Recognition of an archaeal plasmid stabilization protein by a nanobody

The surface that the nanobody covered on its target, a plasmid stabilization protein from Archaea, was formed by the N-terminal strand and the helices beside it. The strand offered backbone groups for hydrogen bonding, while the helices presented leucine and phenylalanine side chains bordered by polar and charged residues.

Target sequence, possibly one domain of the protein: MYKLLIRVKLSKELRKLNKKNHVLFEAIFKKADEICINPQHYKNLNYPLNKYKRVHIDSNFVLCFSVDEKAQTVTLVKLAHHKDAY

Starting nanobody sequence: EVQLVESGGGVVQPGRSLRLSCAASGFTLSDAQMHWVRQAPGKGLEWIGNIFFGSYKSYNPSLKSLVTISRDDSTNTLYLQMNSLRAEDTAIYYCARIDVYDSDPNGGSYVEYYWGKGTLVTVSS

The two are predicted to dock like this:
């Protein structure tokens, strides 16, 4: 299981989200747990974002993350609405 | 100034429980990504687990049944509960804040670490 880190900017957004939409907040962290179990299950994005991976959170949001195999770390980078994700 | 002070270590007998504390100052614990890490004599750092924001927690799978991380926001204190202690749990225990920032102009990610001095736990009969 990989160690979870979250980019500071995203951390601030998630803290606000916990207050405004707790259901989405819980869904994000449930998915983060799934990611940390086997992050290589997820495919990389295309160039120029090819160091990142993405996963959908319900039908409306996309969570972007990176994986460091040497450090055994998953870093959550960005949460975007599906229409704005790319 | 960010400061982290661990306490609660000491000598304990095998099979007993121990709760470690980490008093934080200079920031609010619930705003940060907090971790517990240990280092046994002659070994590298071993990640124990983390706690974020409200109640998100995750643990090293090999330790998950033995430890619980908690936080008291009213006292700004992080805790590590350890149960059924064994000699192999002898280590210096650290709490840590880890901040991850956007990449610098040269394309690298920037990570800041804030460590306490640690508290020694010795499990010995």
């Amino acid at each position: 299981m990989y160690k979870l880190l979250i980019r500071v900017k995203l951390s601030k957004e998630l803290r606000k989200l916990n207050k405004k939409n707790h259901v989405l907040f819980e869904a994000i962290f449930k998915k983060a747990d799934e990611i940390c179990i086997n992050p290589q299950h997820y495919k990389n994005l295309n160039y120029p974002l090819n160091k990142y991976k993405r996963v959908h959170i319900d039908s409306n949001f996309v969570l972007c993350f990176s994986v460091d195999e040497k450090a055994q770390t998953v870093t959550l980078v960005k949460l975007a609405h599906h229409k704005d994700a790319y | 100034e960010v400061q982290l002070v661990e306490s609660g270590g000491g000598v304990v007998q095998p099979g007993r429980s121990l709760r470690l504390s980490c008093a934080a100052s200079g920031f609010t614990l619930s705003d940060a990504q907090m971790h517990w890490v240990r280092q046994a004599p002659g070994k590298g750092l071993e990640w124990i687990g983390n706690i974020f924001f409200g109640s998100y927690k995750s643990y090293n799978p090999s330790l998950k049944s033995l430890v619980t991380i908690s936080r008291d926001d009213s006292t700004n204190t992080l805790y590590l509960q350890m149960n059924s202690l064994r000699a192999e749990d002898t280590a210096i225990y650290y709490c840590a804040r880890i901040d991850v920032y956007d990449s610098d102009p040269n394309g690298g990610s920037y990570v800041e670490y804030y460590w306490g001095k640690g508290t020694l736990v010795t499990v010995s009969s």

All structures and outcomes described here were computed, and none was tested by experiment. Each design was made from the best one so far, called the reference, and compared with it. The starting nanobody was the first reference.

1. D99V replaced an aspartate in the binder's CDR3 that rested against target V8. The variant showed essentially unchanged predicted binding and was not kept. The valine also touched V8, while binder V100 gained contact with target I6 and binder Y101 lost contact with target V8. The position apparently had no particular need for a charge.

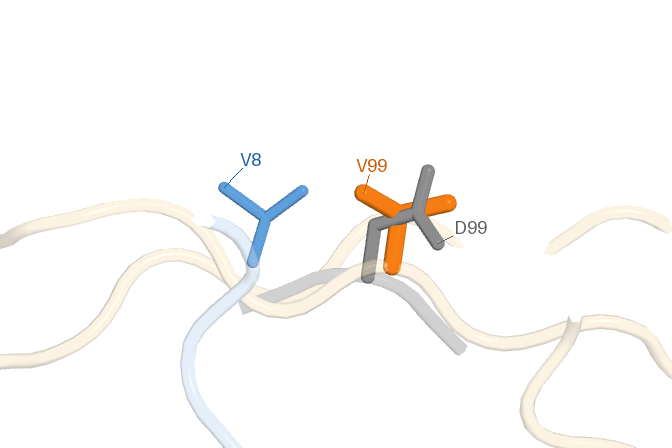
D99V beside target V8, with the old side chain in gray, the new one in orange and the target residue in blue. Throughout, dashed lines are the polar contacts of just the one model drawn; some don't hold up in repeat predictions, and the text doesn't count them.

2. Y56L changed a CDR2 tyrosine that lay against target L4 and F29 and hydrogen bonded to target D33. Built from the reference, the variant was predicted to be the weaker binder and was set aside. It could not be placed reliably on the target, so its contacts were unknown. Leucine is hydrophobic but has neither an aromatic ring nor a hydroxyl, and either loss may have mattered.

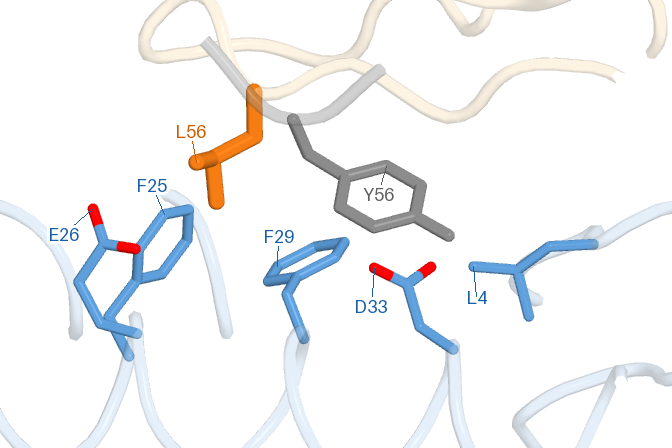
Y56L with target L4, F25, E26, F29 and D33.

3. Q33Y altered a CDR1 glutamine that touched target I6 and hydrogen bonded to its backbone and to target S11. When binding was modelled, the substitution hurt it, and glutamine stayed. No dependable bound arrangement emerged. A rigid ring was probably a poor replacement for a slender amide so close to the target's main chain.

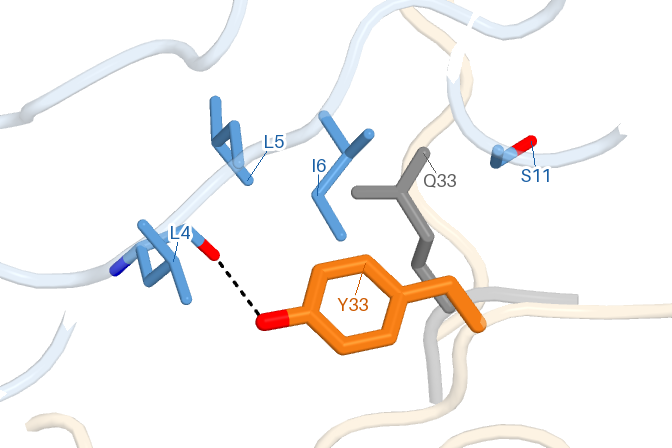
Q33Y with target L4, L5, I6 and S11.

4. F52R put arginine in place of a CDR2 phenylalanine nestled against target L4, I6 and F29. The variant showed much poorer predicted binding and was discarded. Its position on the target was uncertain, but the original contacts suggested a cause: a charged group is costly to remove from water, and these nonpolar residues offered little in return.

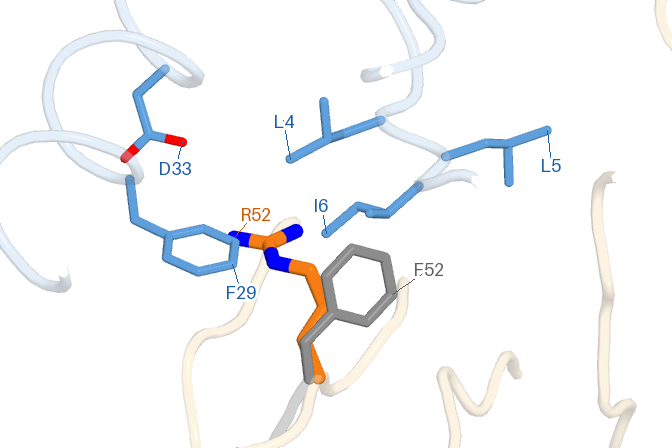
F52R among target L4, L5, I6, F29 and D33.

5. F52D exchanged the same phenylalanine, the partner of target L4, I6 and F29, for aspartate. This variant was computed to be a far weaker binder than the reference, and F52 remained. Again no reliable complex was obtained. With both charges faring so badly, the likely common cause was the replacement of a hydrophobic ring by a strongly hydrated group.

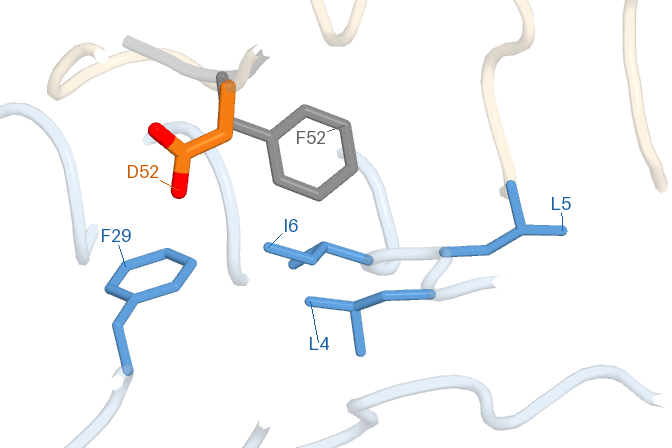
F52D laid onto the earlier design's pose, with target L4, L5, I6 and F29.

6. D31W replaced a CDR1 aspartate that lay against target R15 and formed a salt bridge with it. In the prediction, the substitution neither helped nor hurt binding, and it was not adopted. Tryptophan touched R15 without the salt bridge, and binder P61 lost contact with target M1. Either the ion pair contributed little, or contact with the broad ring made up for it.

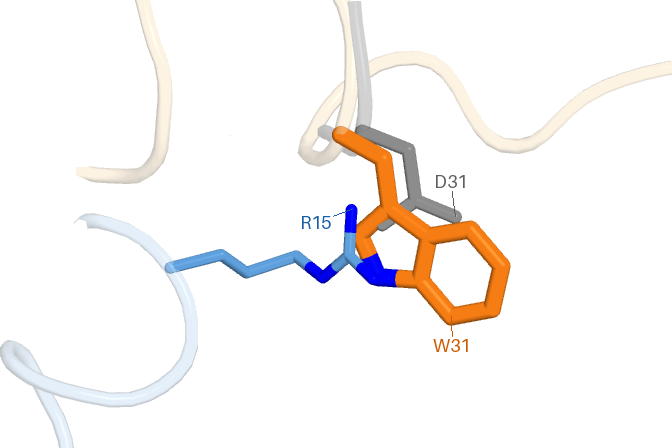
D31W beside target R15.

7. Y56R substituted arginine for the CDR2 tyrosine that touched target L4 and F29 and hydrogen bonded to target D33. The variant showed poorer modelled binding and was dropped. Arginine formed a salt bridge with D33 and still met F29, but no longer touched L4. Together with Y56L, this suggested that the site favored tyrosine's combination of a flat nonpolar face and a polar tip.

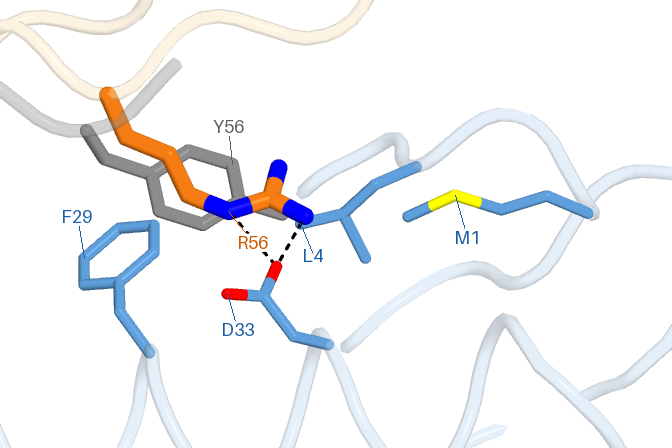
Y56R with target M1, L4, F29 and D33.

8. Q33I placed isoleucine at the CDR1 position where glutamine hydrogen bonded to target S11 and the backbone of target I6. Against the reference, the variant was expected to be the weaker binder, and it was not kept. Its contacts could not be assigned with confidence. Isoleucine is smaller than tyrosine, so bulk alone seemed an unlikely explanation, and the missing amide was the more plausible link.

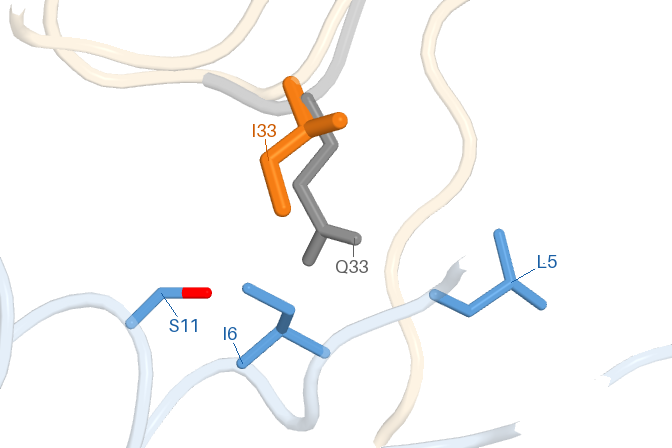
Q33I with target L5, I6 and S11.

9. G54H added a side chain to a CDR2 glycine that only grazed target N18. Binding was computed to be neither helped nor hurt, and the reference stood. The histidine found no lasting partner on the target. This position seemed to lie at the rim of the interface, where extra bulk was tolerated but earned nothing.

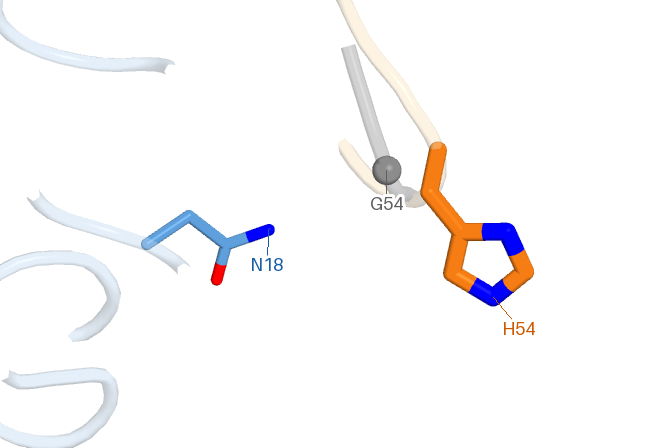
G54H near target N18.

10. V100W enlarged a CDR3 valine that sat against target L5 and R7 and shared a main-chain hydrogen bond with target V8. The variant showed poorer predicted binding and was set aside. Its bound geometry remained unresolved. A bond between backbones requires close approach, which the large indole ring may have prevented.

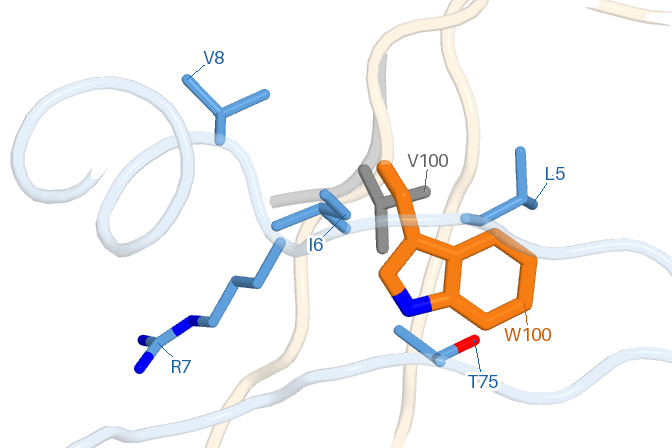
V100W with target L5, I6, R7, V8 and T75.

11. S109N changed a CDR3 serine that had no persistent contact with the target. Built from the reference, the variant was predicted to be the stronger binder, and it became the new reference. The asparagine hydrogen bonded to target R7 and S66 and touched target T75, while the backbone of binder G108 gained a hydrogen bond to R7. The longer side chain probably reached polar partners beyond the range of serine and helped settle the loop against them.

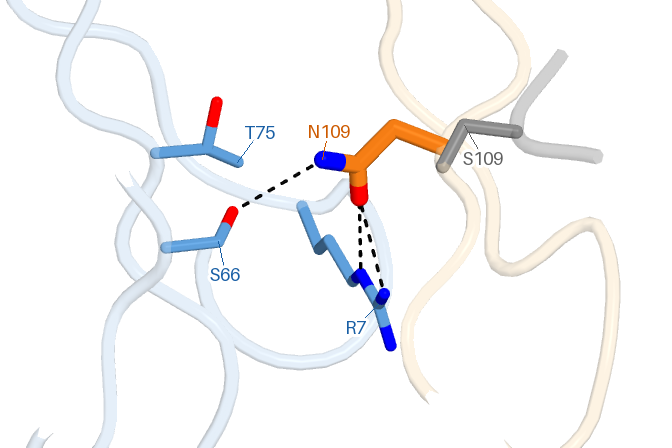
S109N with target R7, S66 and T75.

12. F53K replaced a CDR2 phenylalanine that, in the new reference, lay against target S11, L14, R15 and F25. When binding was modelled, the substitution hurt it and was not carried forward. Lysine kept contact with S11 and R15 but lost L14 and F25, and the backbone of binder D31 lost a hydrogen bond to R15. A long, positive side chain was probably ill suited to a hydrophobic patch bordered by arginine.

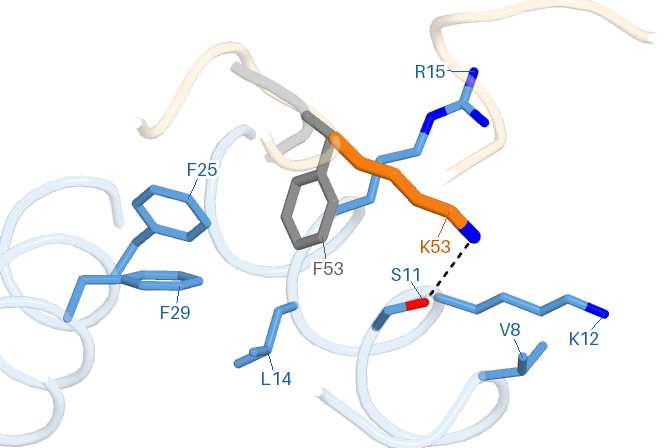
F53K with nearby target residues, including S11, L14, R15 and F25.

13. S58Q lengthened a CDR2 serine that only brushed target M1. The variant showed better predicted binding and became the reference, now carrying S58Q+S109N. Glutamine lay along target K3 and L4 and hydrogen bonded to the backbone of target Y2 and L4. Binder W47, F53 and Y56 gained contacts with target M1, I6 and L4, respectively, although binder N50 lost its bond to the L4 backbone. An amide both donates and accepts hydrogen bonds, which likely let it pair with the strand much as another backbone would.

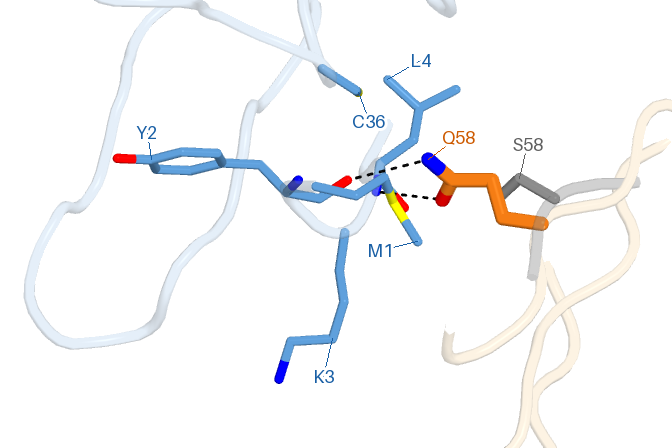
S58Q with target M1, Y2, K3, L4 and C36.

14. F53A removed the ring of the CDR2 phenylalanine, which by then touched target I6, S11, L14, R15, F25 and F29. The variant was computed to be the stronger binder and took over as the reference, retaining S58Q+S109N. Alanine touched only F25, but binder F52 left target L4 and picked up S11 and L14, and binder Q33 gained a hydrogen bond to the L4 backbone. The small residue apparently made room for its neighbor's ring against the helices. An extensive set of contacts had thus been no guarantee that a side chain was the best occupant.

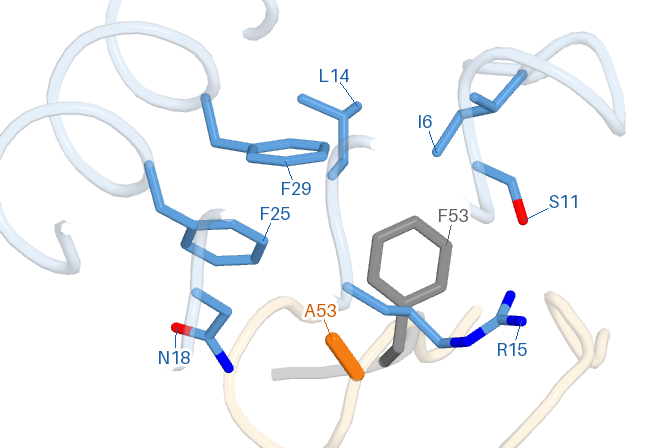
F53A with target I6, S11, L14, R15, N18, F25 and F29.

15. Q58S restored serine where the CDR2 glutamine touched target M1, K3 and L4 and bonded to the backbone of target Y2 and L4. The substitution greatly hurt predicted binding, so glutamine was retained. Serine made only glancing contact with target M1 and D33. Binder F52 regained target L4, but binder D31 and Q33 lost hydrogen bonds to target R15 and L4, respectively, and binder W47 lost target M1. The size of the loss suggested that the rearranged interface depended heavily on Q58.

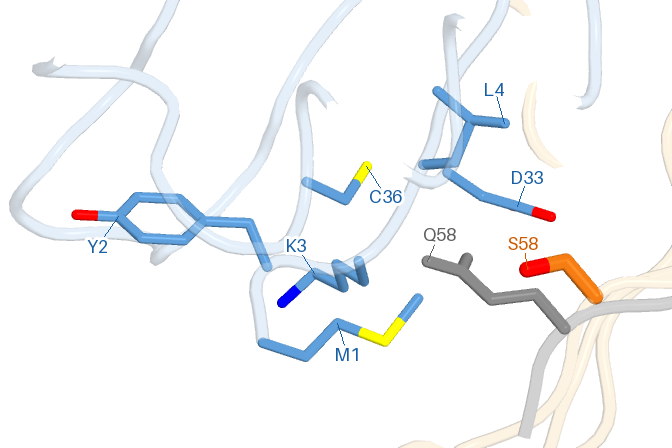
Q58S with target M1, Y2, K3, L4, D33 and C36.

16. D31E extended the CDR1 aspartate that engaged target R15 through packing, a salt bridge and a hydrogen bond from its own backbone. The variant showed about the same modelled binding and was not adopted. Glutamate preserved the packing and the backbone bond but not the salt bridge. As with D31W, the ion pair appeared dispensable, as is often the case for those exposed to water.

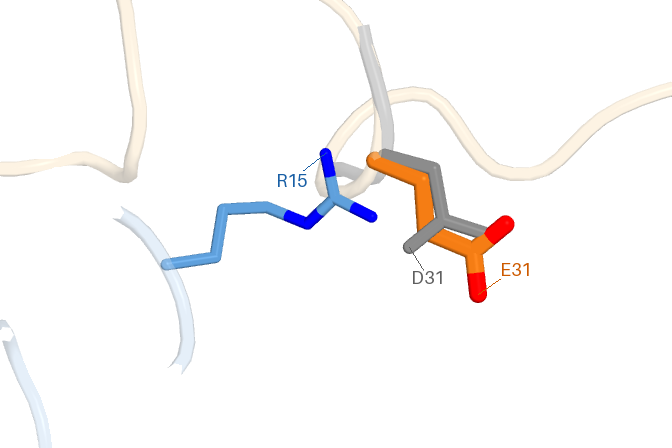
D31E beside target R15.

17. Q33E introduced a charge at the CDR1 glutamine, which now touched target I6 and hydrogen bonded to the backbone of target L4. Compared with the reference, the variant was the weaker binder in the prediction and was dropped. Glutamate instead touched target L5 and bonded to the I6 backbone, while binder N50 recovered its bond to L4. A carboxylate resembles an amide in shape but cannot donate a hydrogen bond, so this result, like Q33Y and Q33I, pointed to a preference for the amide itself.

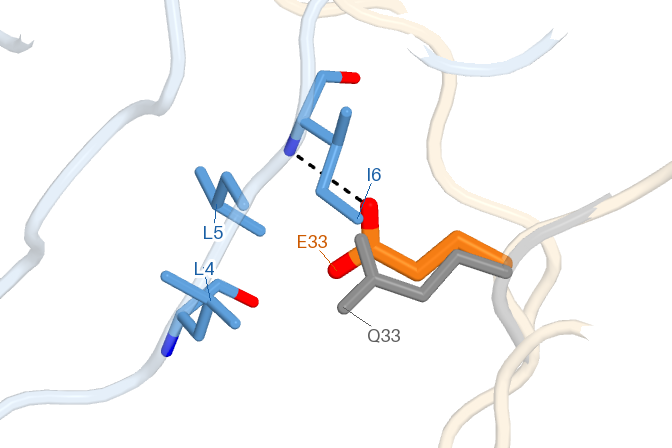
Q33E with target L4, L5 and I6.

18. Q58Y put tyrosine in place of the CDR2 glutamine that bonded to the backbone of target Y2 and L4. Binding was computed to suffer, and the reference was kept. Tyrosine preserved the Y2 bond and the packing against target M1, K3 and L4, and it reached target C36, but the L4 bond disappeared. Binder F52, A53 and G54 gained contacts, whereas binder Q33 lost its own L4 bond and binder D31 loosened its hold on target R15. The added contact apparently could not replace the hydrogen bonds along the strand.

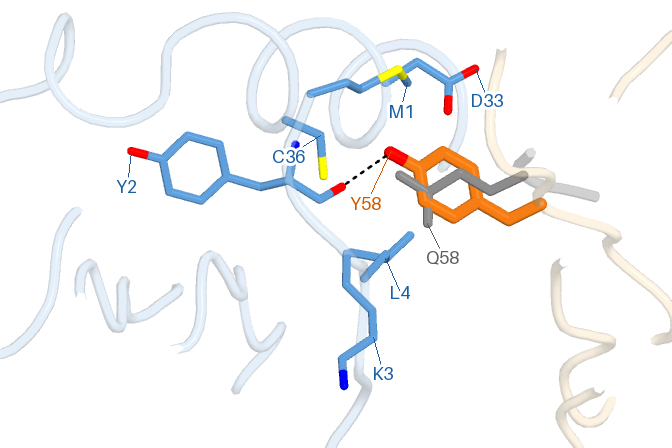
Q58Y with target M1, Y2, K3, L4, D33 and C36.

19. A53Y returned an aromatic ring to the CDR2 position where alanine touched target F25. The variant showed poorer predicted binding, and alanine stayed. Tyrosine hydrogen bonded to target S11 and lay against target S11, L14, R15 and F29. Binder F52 gave up S11 and L14 and returned to target L4, and binder Q33 lost its bond to the L4 backbone. This reversed the changes seen with F53A, supporting the inference that a small residue here let F52 take a better position.

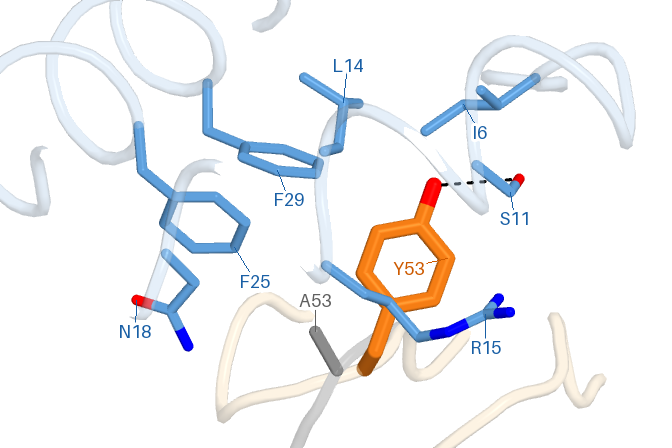
A53Y with target I6, S11, L14, R15, N18, F25 and F29.

The best design overall was design 14, F53A+S58Q+S109N. It was predicted to bind far better than the starting nanobody, and its interface was modelled with confidence.

Final nanobody sequence: EVQLVESGGGVVQPGRSLRLSCAASGFTLSDAQMHWVRQAPGKGLEWIGNIFAGSYKQYNPSLKSLVTISRDDSTNTLYLQMNSLRAEDTAIYYCARIDVYDSDPNGGNYVEYYWGKGTLVTVSS

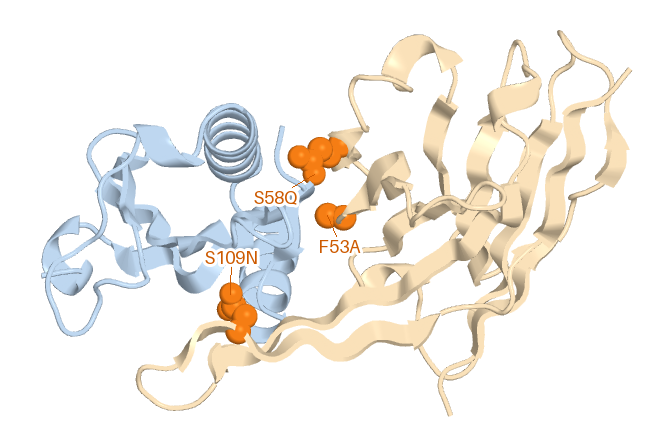
The whole final complex, with the target in pale blue, the binder in pale orange and the side chains that differ from the start as orange spheres.

Along the target's N-terminal strand, the predictions favored neutral amides that could bond to the backbone, namely glutamine at binder positions 33 and 58. On the hydrophobic patch around target F29, they favored phenylalanine at binder position 52, with alanine at 53 apparently giving it room, and tyrosine at 56 to span target L4, F29 and D33. In CDR3, they favored a compact valine at 100, where the main chains met, and asparagine at 109 to reach target R7 and S66.

Binder positions 31, 54 and 99 tolerated the substitutions tried without a predicted gain. The changes to avoid, according to the predictions, were above all a charge at binder position 52 and a return to serine at 58. Also disfavored were lysine or an aromatic ring at 53, leucine or arginine at 56, tyrosine at 58, tryptophan at 100 and loss of the amide at 33.